# Designing a minibinder against a Halostella DUF7344 protein

An arginine, flanked on its helix by other arginines, marks this site on the DUF7344 domain-containing protein from Halostella. The starting design, a 90-residue minibinder, faced it with helices 2 and 3 and the loop between them. All structures and binding effects described here came from computational prediction, not laboratory testing.

Target sequence: MSQSTHAAEETGPETLTEDERHRLLSAPQRRFALDALADRTVPLGVEELAAAVAAPPDSGTADGRTVRRTATALHHNHLPAMDDAGVIDYDAEANAIESCNVCPAALLD

Starting binder: QTPLEFLKELRSVLNSMPEVKGKAAFASYIQDLIKLEEEAEEAGEEEELTEEEILILLSLIRDMMKDAFPENPEAIRILMNIIINFMASR

Predicted structure:
């Protein structure tokens, strides 16, 4: 009778379930995007985020077509998935992340 | 099979499908990738699809399958086979 539901106690109303977190973190580009968001303020344009994701600190700058391919992946897949999970508010018409509703660094742990 | 030929084959099968949830998102992604591959070809370059891009294509098919499976199982299988054959040919 005294058993508790661990998922309910650990997720709170403003955080993800462990299953949702796992799904989001399964894509490397989503992990890179969260890392980049942790160091930046919103609103943030998708092109600026894509440049950060495409060129990690140790690899220099990515070429323009690589940045555009990364922006395309963010726009059509990753940012909508993060928005659906409640991590961000993504304005697809403006191509901008308007808010980040979960601490990105805490999510990456 | 070139990345451009592969993407155009996916687009062709997708266009033959009735409207289902997720079709528009998948088609939009494919069209943007086609545009990028065409630009690379015009510049005399050959750009391969990344593993990340392949995984996105598979994810979009999976999302579409959740809503289209009872009515479009053959189209979904064809899309998956196109991707699998492309990966095997690389």
């Amino acid at each position: 009778m005294s058993q508790s539901t661990h998922a309910a106690e650990e997720t709170g109303p403003e955080t993800l379930t462990e299953d949702e977190r796992h799904r989001l973190l399964s894509a490397p580009q989503r992990r890179f995007a969260l890392d980049a968001l942790a160091d930046r303020t919103v609103p943030l344009g998708v092109e600026e985020l894509a440049a950060a994701v495409a060129a990690p600190p140790d690899s220099g700058t990515a070429d323009g077509r690589t940045v555009r391919r990364t922006a395309t992946a963010l726009h059509h897949n990753h940012l909508p998935a993060m928005d659906d999970a409640g991590v961000i508010d993504y304005d697809a018409e403006a191509n901008a992340i308007e808010s980040c509703n979960v601490c990105p660094a805490a999510l990456l742990d | 099979q070139t990345p451009l030929e592969f993407l155009k084959e996916l687009r062709s099968v997708l266009n033959s499908m009735p409207e289902v949830k997720g079709k528009a998102a998948f088609a939009s992604y494919i069209q943007d990738l086609i545009k990028l591959e065409e630009e690379a070809e015009e510049a005399g370059e050959e750009e391969e699809l990344t593993e990340e891009e392949i995984l996105i294509l598979l994810s979009l098919i999976r999302d579409m399958m959740k809503d289209a499976f009872p009515e479009n199982p053959e189209a979904i299988r064809i899309l998956m086979n196109i991707i699998i054959n492309f990966m095997a040919s690389r």

The target offered a basic patch of R65, R68 and R69, an adjoining surface of T72, A73, H76, N77 and H78, and P28 and Q29 from another helix. Every mutation below was made in the binder, on the current lead.

## 1. E53D

E53D shortened a helix 3 glutamate that formed a salt bridge with the target's R69. It would seem that this left predicted affinity much lower, and the starting design stayed. D53 kept the bridge, so the contacts do not explain the loss; perhaps the shorter side chain made it with poorer geometry.

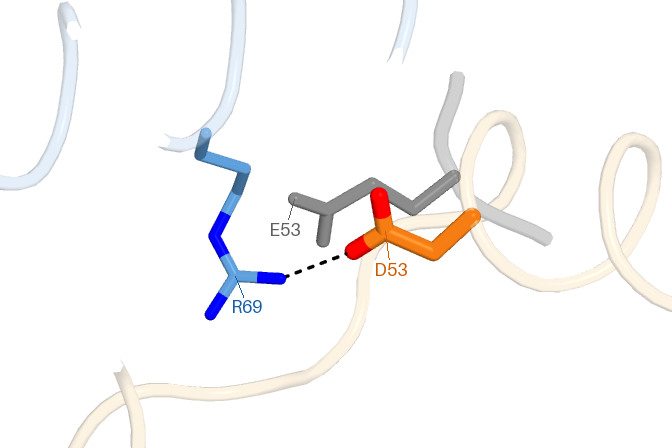
E53D beside target R69, with the old side chain gray, the new one orange and target residues blue. Throughout, dashed lines are the polar contacts of just the one model drawn; some don't hold up in repeat predictions, and the text doesn't count them.

## 2. S28A and L36I

In helix 2, S28A replaced a serine grazing target H76, and L36I a leucine lying against R68 and R69. Modelled recognition improved, and this variant became the current lead. A28 remained peripheral, while I36 also reached R65. Isoleucine may have fitted the arginines' aliphatic stems better, though neither mutation was tested alone.

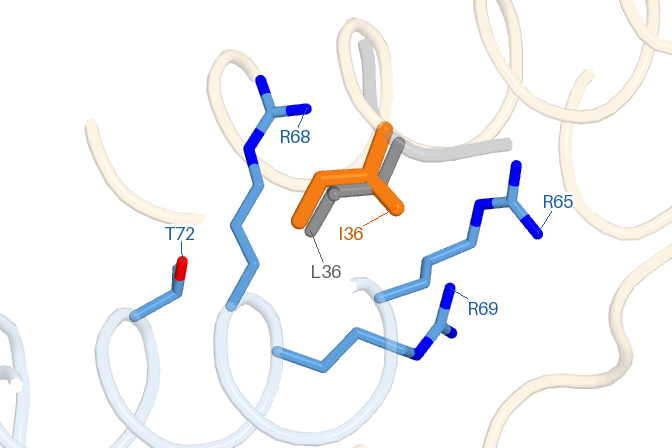
L36I with target R65, R68, R69 and T72.

## 3. Y29T and S59E

Y29T removed a helix 2 ring resting on target T72 and H76, while S59E replaced a helix 3 serine hydrogen-bonded to N77. Computed binding was far weaker, and the pair was dropped. T29 touched only H76, and E59 paired with target R30 instead of N77. The new salt bridge apparently could not repay the lost packing and hydrogen bond.

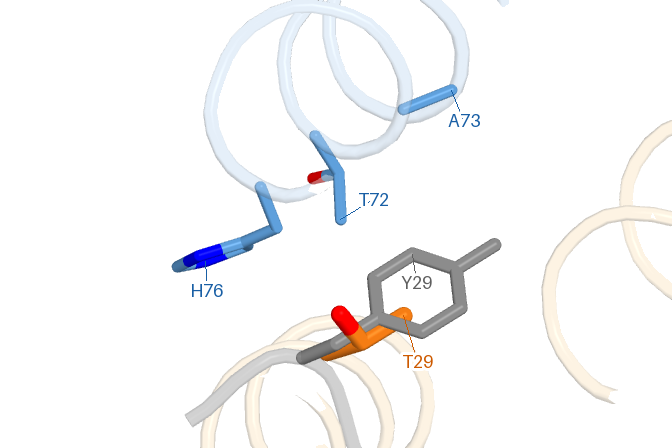
Y29T with target T72, A73 and H76.

## 4. A43E and L49I

A43E, in helix 2, and L49I, in the loop, altered residues that only brushed target R65 and R69, respectively. The prediction was essentially no change, so the current lead stood. E43 gained a salt bridge to R65, and I49 stayed marginal. Exposed ion pairs often add little, particularly when the arginine already has acidic partners.

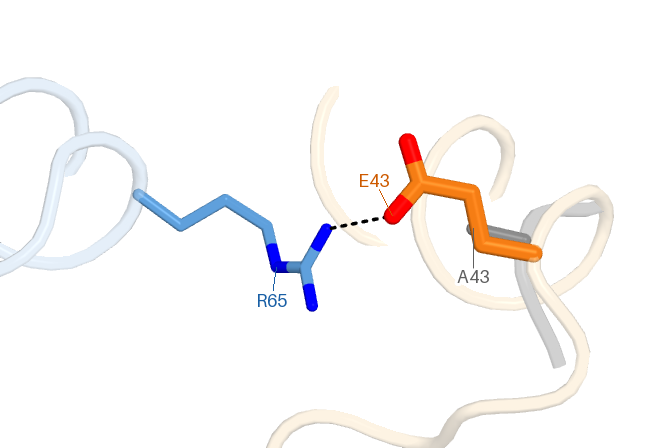
A43E beside target R65.

## 5. E39H and E45D

E39H changed the helix 2 partner of target R68, and E45D shortened a loop glutamate bridging to R65. Predicted affinity fell, and neither was kept. H39 found no stable contact, whereas D45 retained its bridge and added a backbone hydrogen bond to R65. Losing the R68 pairing was the likelier cost.

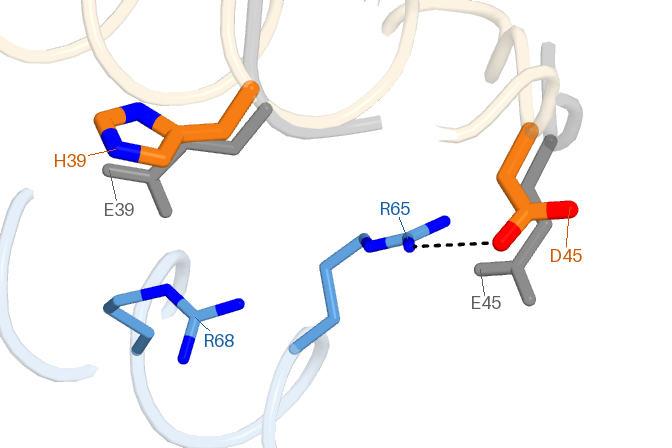
E45D and E39H with target R65 and R68.

## 6. Y29W and E37R

Y29W enlarged the ring against target T72 and H76, and E37R reversed a helix 2 charge paired with R69. Recognition was modelled as poorer than in the current lead, which remained. W29 preserved the ring contacts, and binder D32 gained a hydrogen bond to T72. R37, however, put positive charge beside R69, making repulsion the probable explanation.

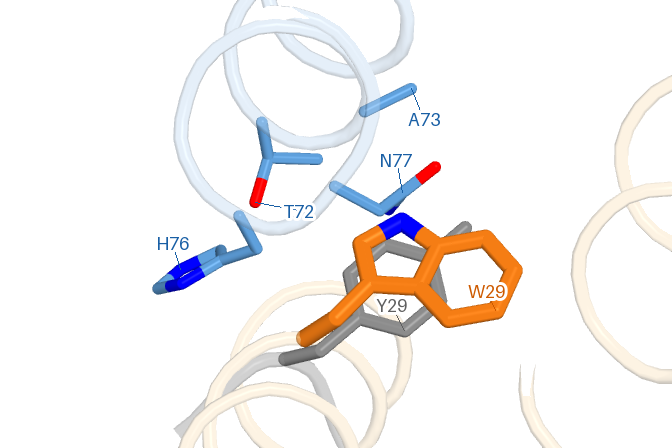
Y29W with target T72, A73, H76 and N77.

## 7. I36R

I36R replaced the isoleucine nestled against target R65, R68 and R69. Computed binding weakened sharply, and the variant was discarded. Of those arginines, R36 contacted only R69, bringing like charges together, and binder E37 lost its bridge to R69. New contacts from binder E47 and E52 evidently did not offset putting a cation in this basic patch.

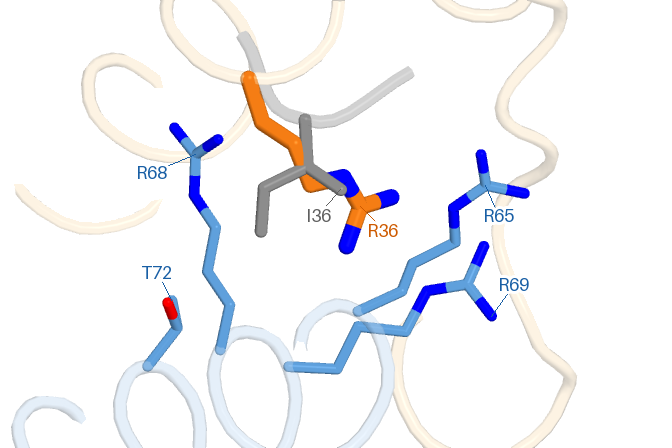
I36R with target R65, R68, R69 and T72.

## 8. Y29F and I56M

Y29F removed the hydroxyl from the ring at target T72 and H76; I56M replaced a helix 3 isoleucine seated against A73, N77 and H78. The predicted result was a large loss, leaving the current lead in place. The binder shifted: F29 added A73, but M56 left its seat and only skimmed Q29 and T66. Binder E45 and E47 lost their bridges to R65, while E37 gained one. The compact isoleucine may have helped hold the pose, although Y29F could share responsibility.

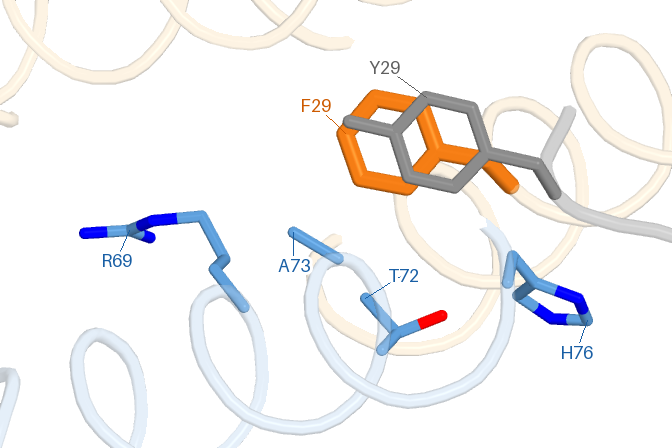
Y29F with target R69, T72, A73 and H76.

## 9. Y29N and S59P

Y29N again removed the ring at target T72 and H76, and S59P replaced the serine bonded to N77. Predicted affinity came out much lower, and both were set aside. In a shifted pose, N29 touched H76 and hydrogen-bonded to N77 but lost T72, while P59 made no lasting contact. Reduced packing and proline's tendency to disrupt helices could both have contributed.

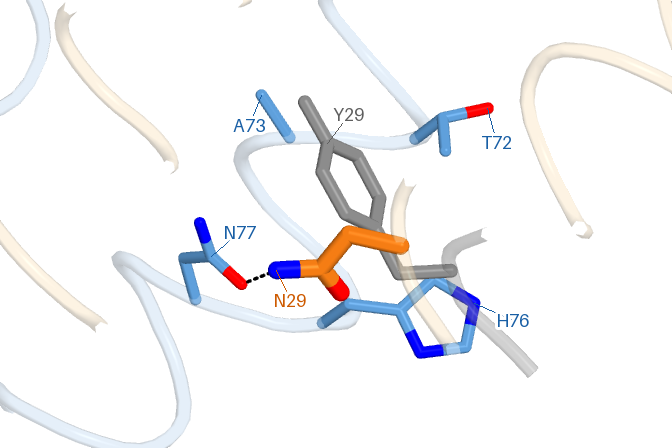
Y29N with target T72, A73, H76 and N77.

## 10. L60F

L60F changed a helix 3 leucine that just reached target N77. Modelled recognition improved, making this the current lead. F60 lay against both H76 and N77, so the larger, flat side chain probably covered surface that leucine had left open.

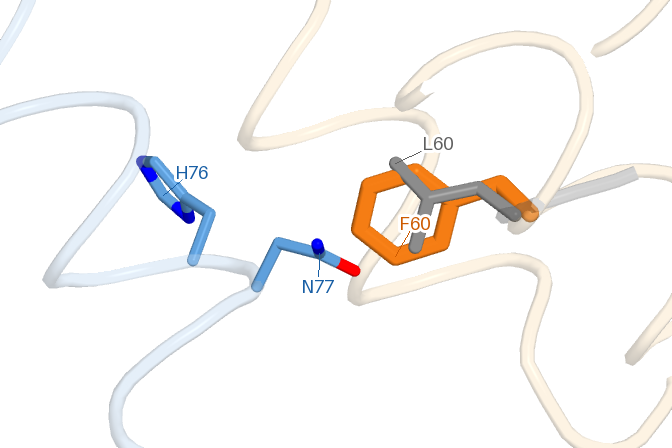
L60F with target H76 and N77.

## 11. E45L and E52D

E45L replaced the loop glutamate bridging to target R65, and E52D shortened a helix 3 residue touching P28 and Q29. Computed binding was tighter, and both were carried forward. L45 only grazed R65, and D52 kept Q29 alone. Binder I36 and A40 lost packing against R65, though I36 gained a backbone hydrogen bond to it. These contacts do not readily explain the gain, but the bridge from position 45 was apparently dispensable.

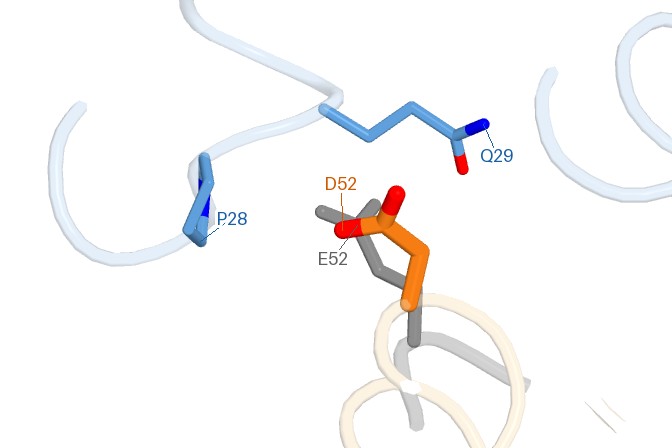
E52D with target P28 and Q29.

## 12. E37Y

E37Y put tyrosine in place of a glutamate paired with target R69. The prediction was a large loss, and E37 stayed. The variant could not be placed reliably on the target, so its contacts are unknown. Together with E37R, this suggested that position 37 needed its negative charge.

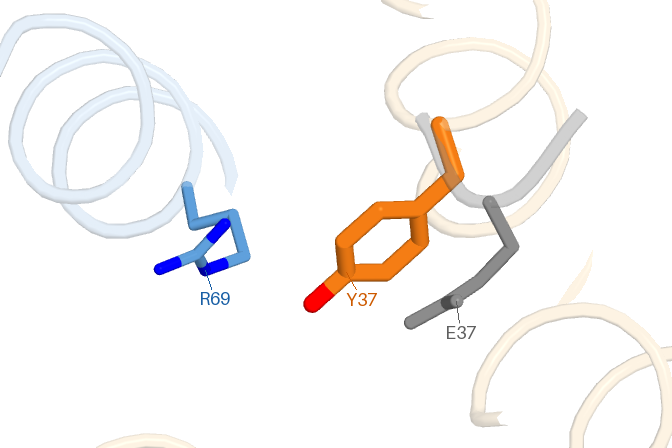
E37Y beside target R69.

## 13. A40Q and E53Y

A40Q lengthened a helix 2 alanine at the edge of target R65, while E53Y replaced another acidic partner of R69. Predicted affinity dropped steeply, and the current lead held. Q40 leaned on R65 and Y53 on R69, but the salt bridge was gone, as were binder E47's bridge to R69, I36's hydrogen bond and D52's contact with Q29. Packing seemed a poor substitute for charge pairing at R69.

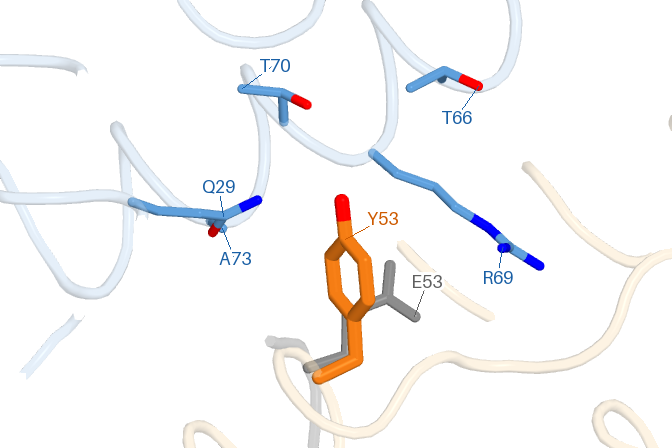
E53Y with target Q29, T66, R69, T70 and A73.

## 14. A40G and I56H

A40G trimmed the alanine near target R65, and I56H replaced the isoleucine against A73, N77 and H78. Modelled recognition was poorer, and the pair was not retained. G40 remained marginal; H56 touched and hydrogen-bonded to N77 but gave up A73 and H78. As with methionine, isoleucine's fit was not reproduced, though glycine may also have loosened helix 2.

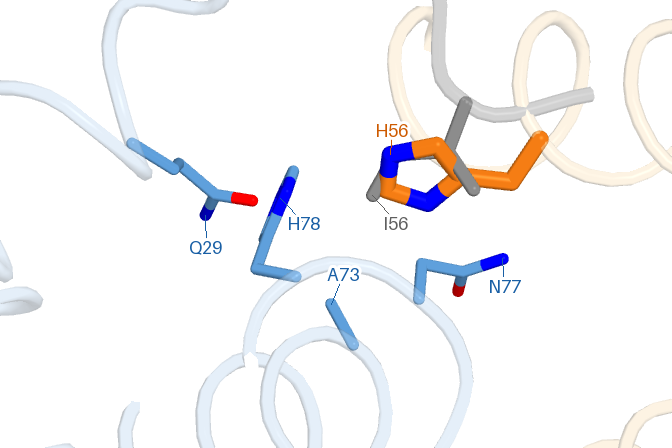
I56H with target Q29, A73, N77 and H78.

## 15. D32W and L55R

D32W replaced a helix 2 aspartate hydrogen-bonded to target H76, and L55R a helix 3 leucine resting on P28. Computed binding was far weaker, so neither advanced. No trustworthy pose emerged. Tryptophan's bulk or added positive charge near a basic site could have been responsible, but the two cannot be separated.

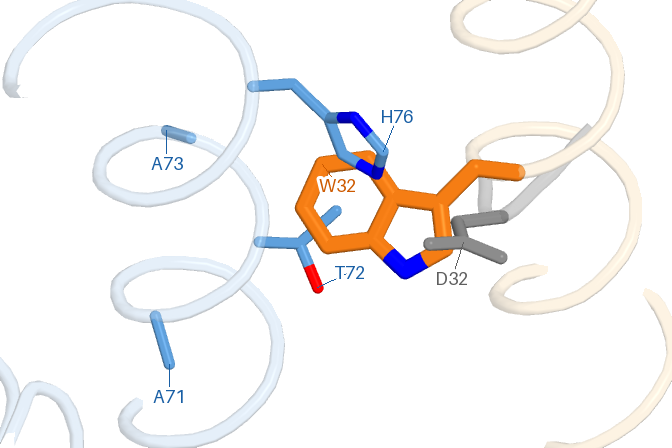
D32W, with the variant overlaid on the earlier design's pose, near target A71, T72, A73 and H76.

## 16. Y29F and E53D

Y29F and E53D were now combined, altering the ring at target T72 and H76 and the glutamate bridging to R69. The predicted outcome was a loss, and the current lead was kept. F29 added A73 and D53 preserved the bridge, but binder I36 lost its R69 contact and its hydrogen bond to R65. Since E53D alone had been costly, it was the likelier cause; phenylalanine's own effect remained unresolved.

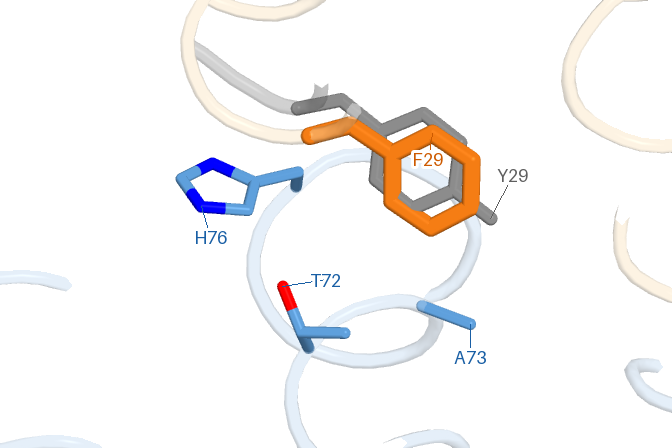
Y29F with target T72, A73 and H76.

## What the target wants from a binder

The best design was variant 11, carrying S28A, L36I, E45L, E52D and L60F. It was predicted to bind far better than the start, with a confidently modelled interface.

Final binder: QTPLEFLKELRSVLNSMPEVKGKAAFAAYIQDLIKIEEEAEEAGLEEELTEDEILILLSFIRDMMKDAFPENPEAIRILMNIIINFMASR

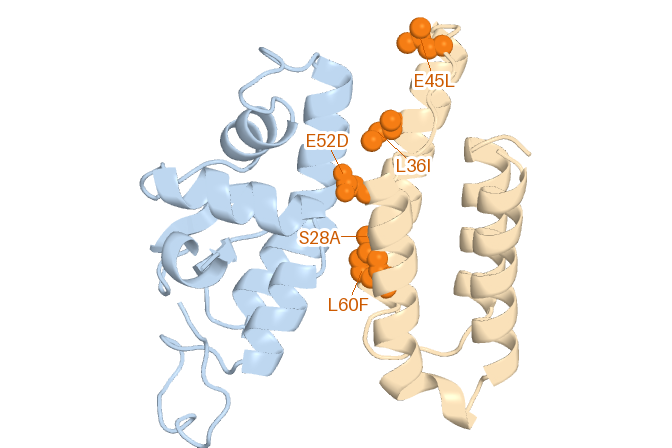
The final complex, with the target pale blue, the binder pale orange and side chains that differ from the start as orange spheres.

The predictions favor acidic side chains around the target's arginines. Binder E37, E47 and E53 converged on R69, with E47 also bridging to R65 and E39 to R68. Position 53 favored glutamate even over aspartate. Among these charges, position 36 suited an aliphatic residue, with isoleucine lying along the arginine stems.

On the adjoining surface, the predictions favor close packing: binder Y29 against T72 and H76, I56 against A73, N77 and H78, and F60 against N77. Binder D32 supplied a hydrogen bond to H76, while D52 and L55 met target Q29 and P28, although these roles were never tested singly.

The models argue against positive charge near R69 and against exchanging its acidic partners for aromatics. Small polar residues at binder position 29 and replacements for I56 also fared poorly, always alongside another mutation. Extra salt bridges to R65 appeared to offer little predicted benefit.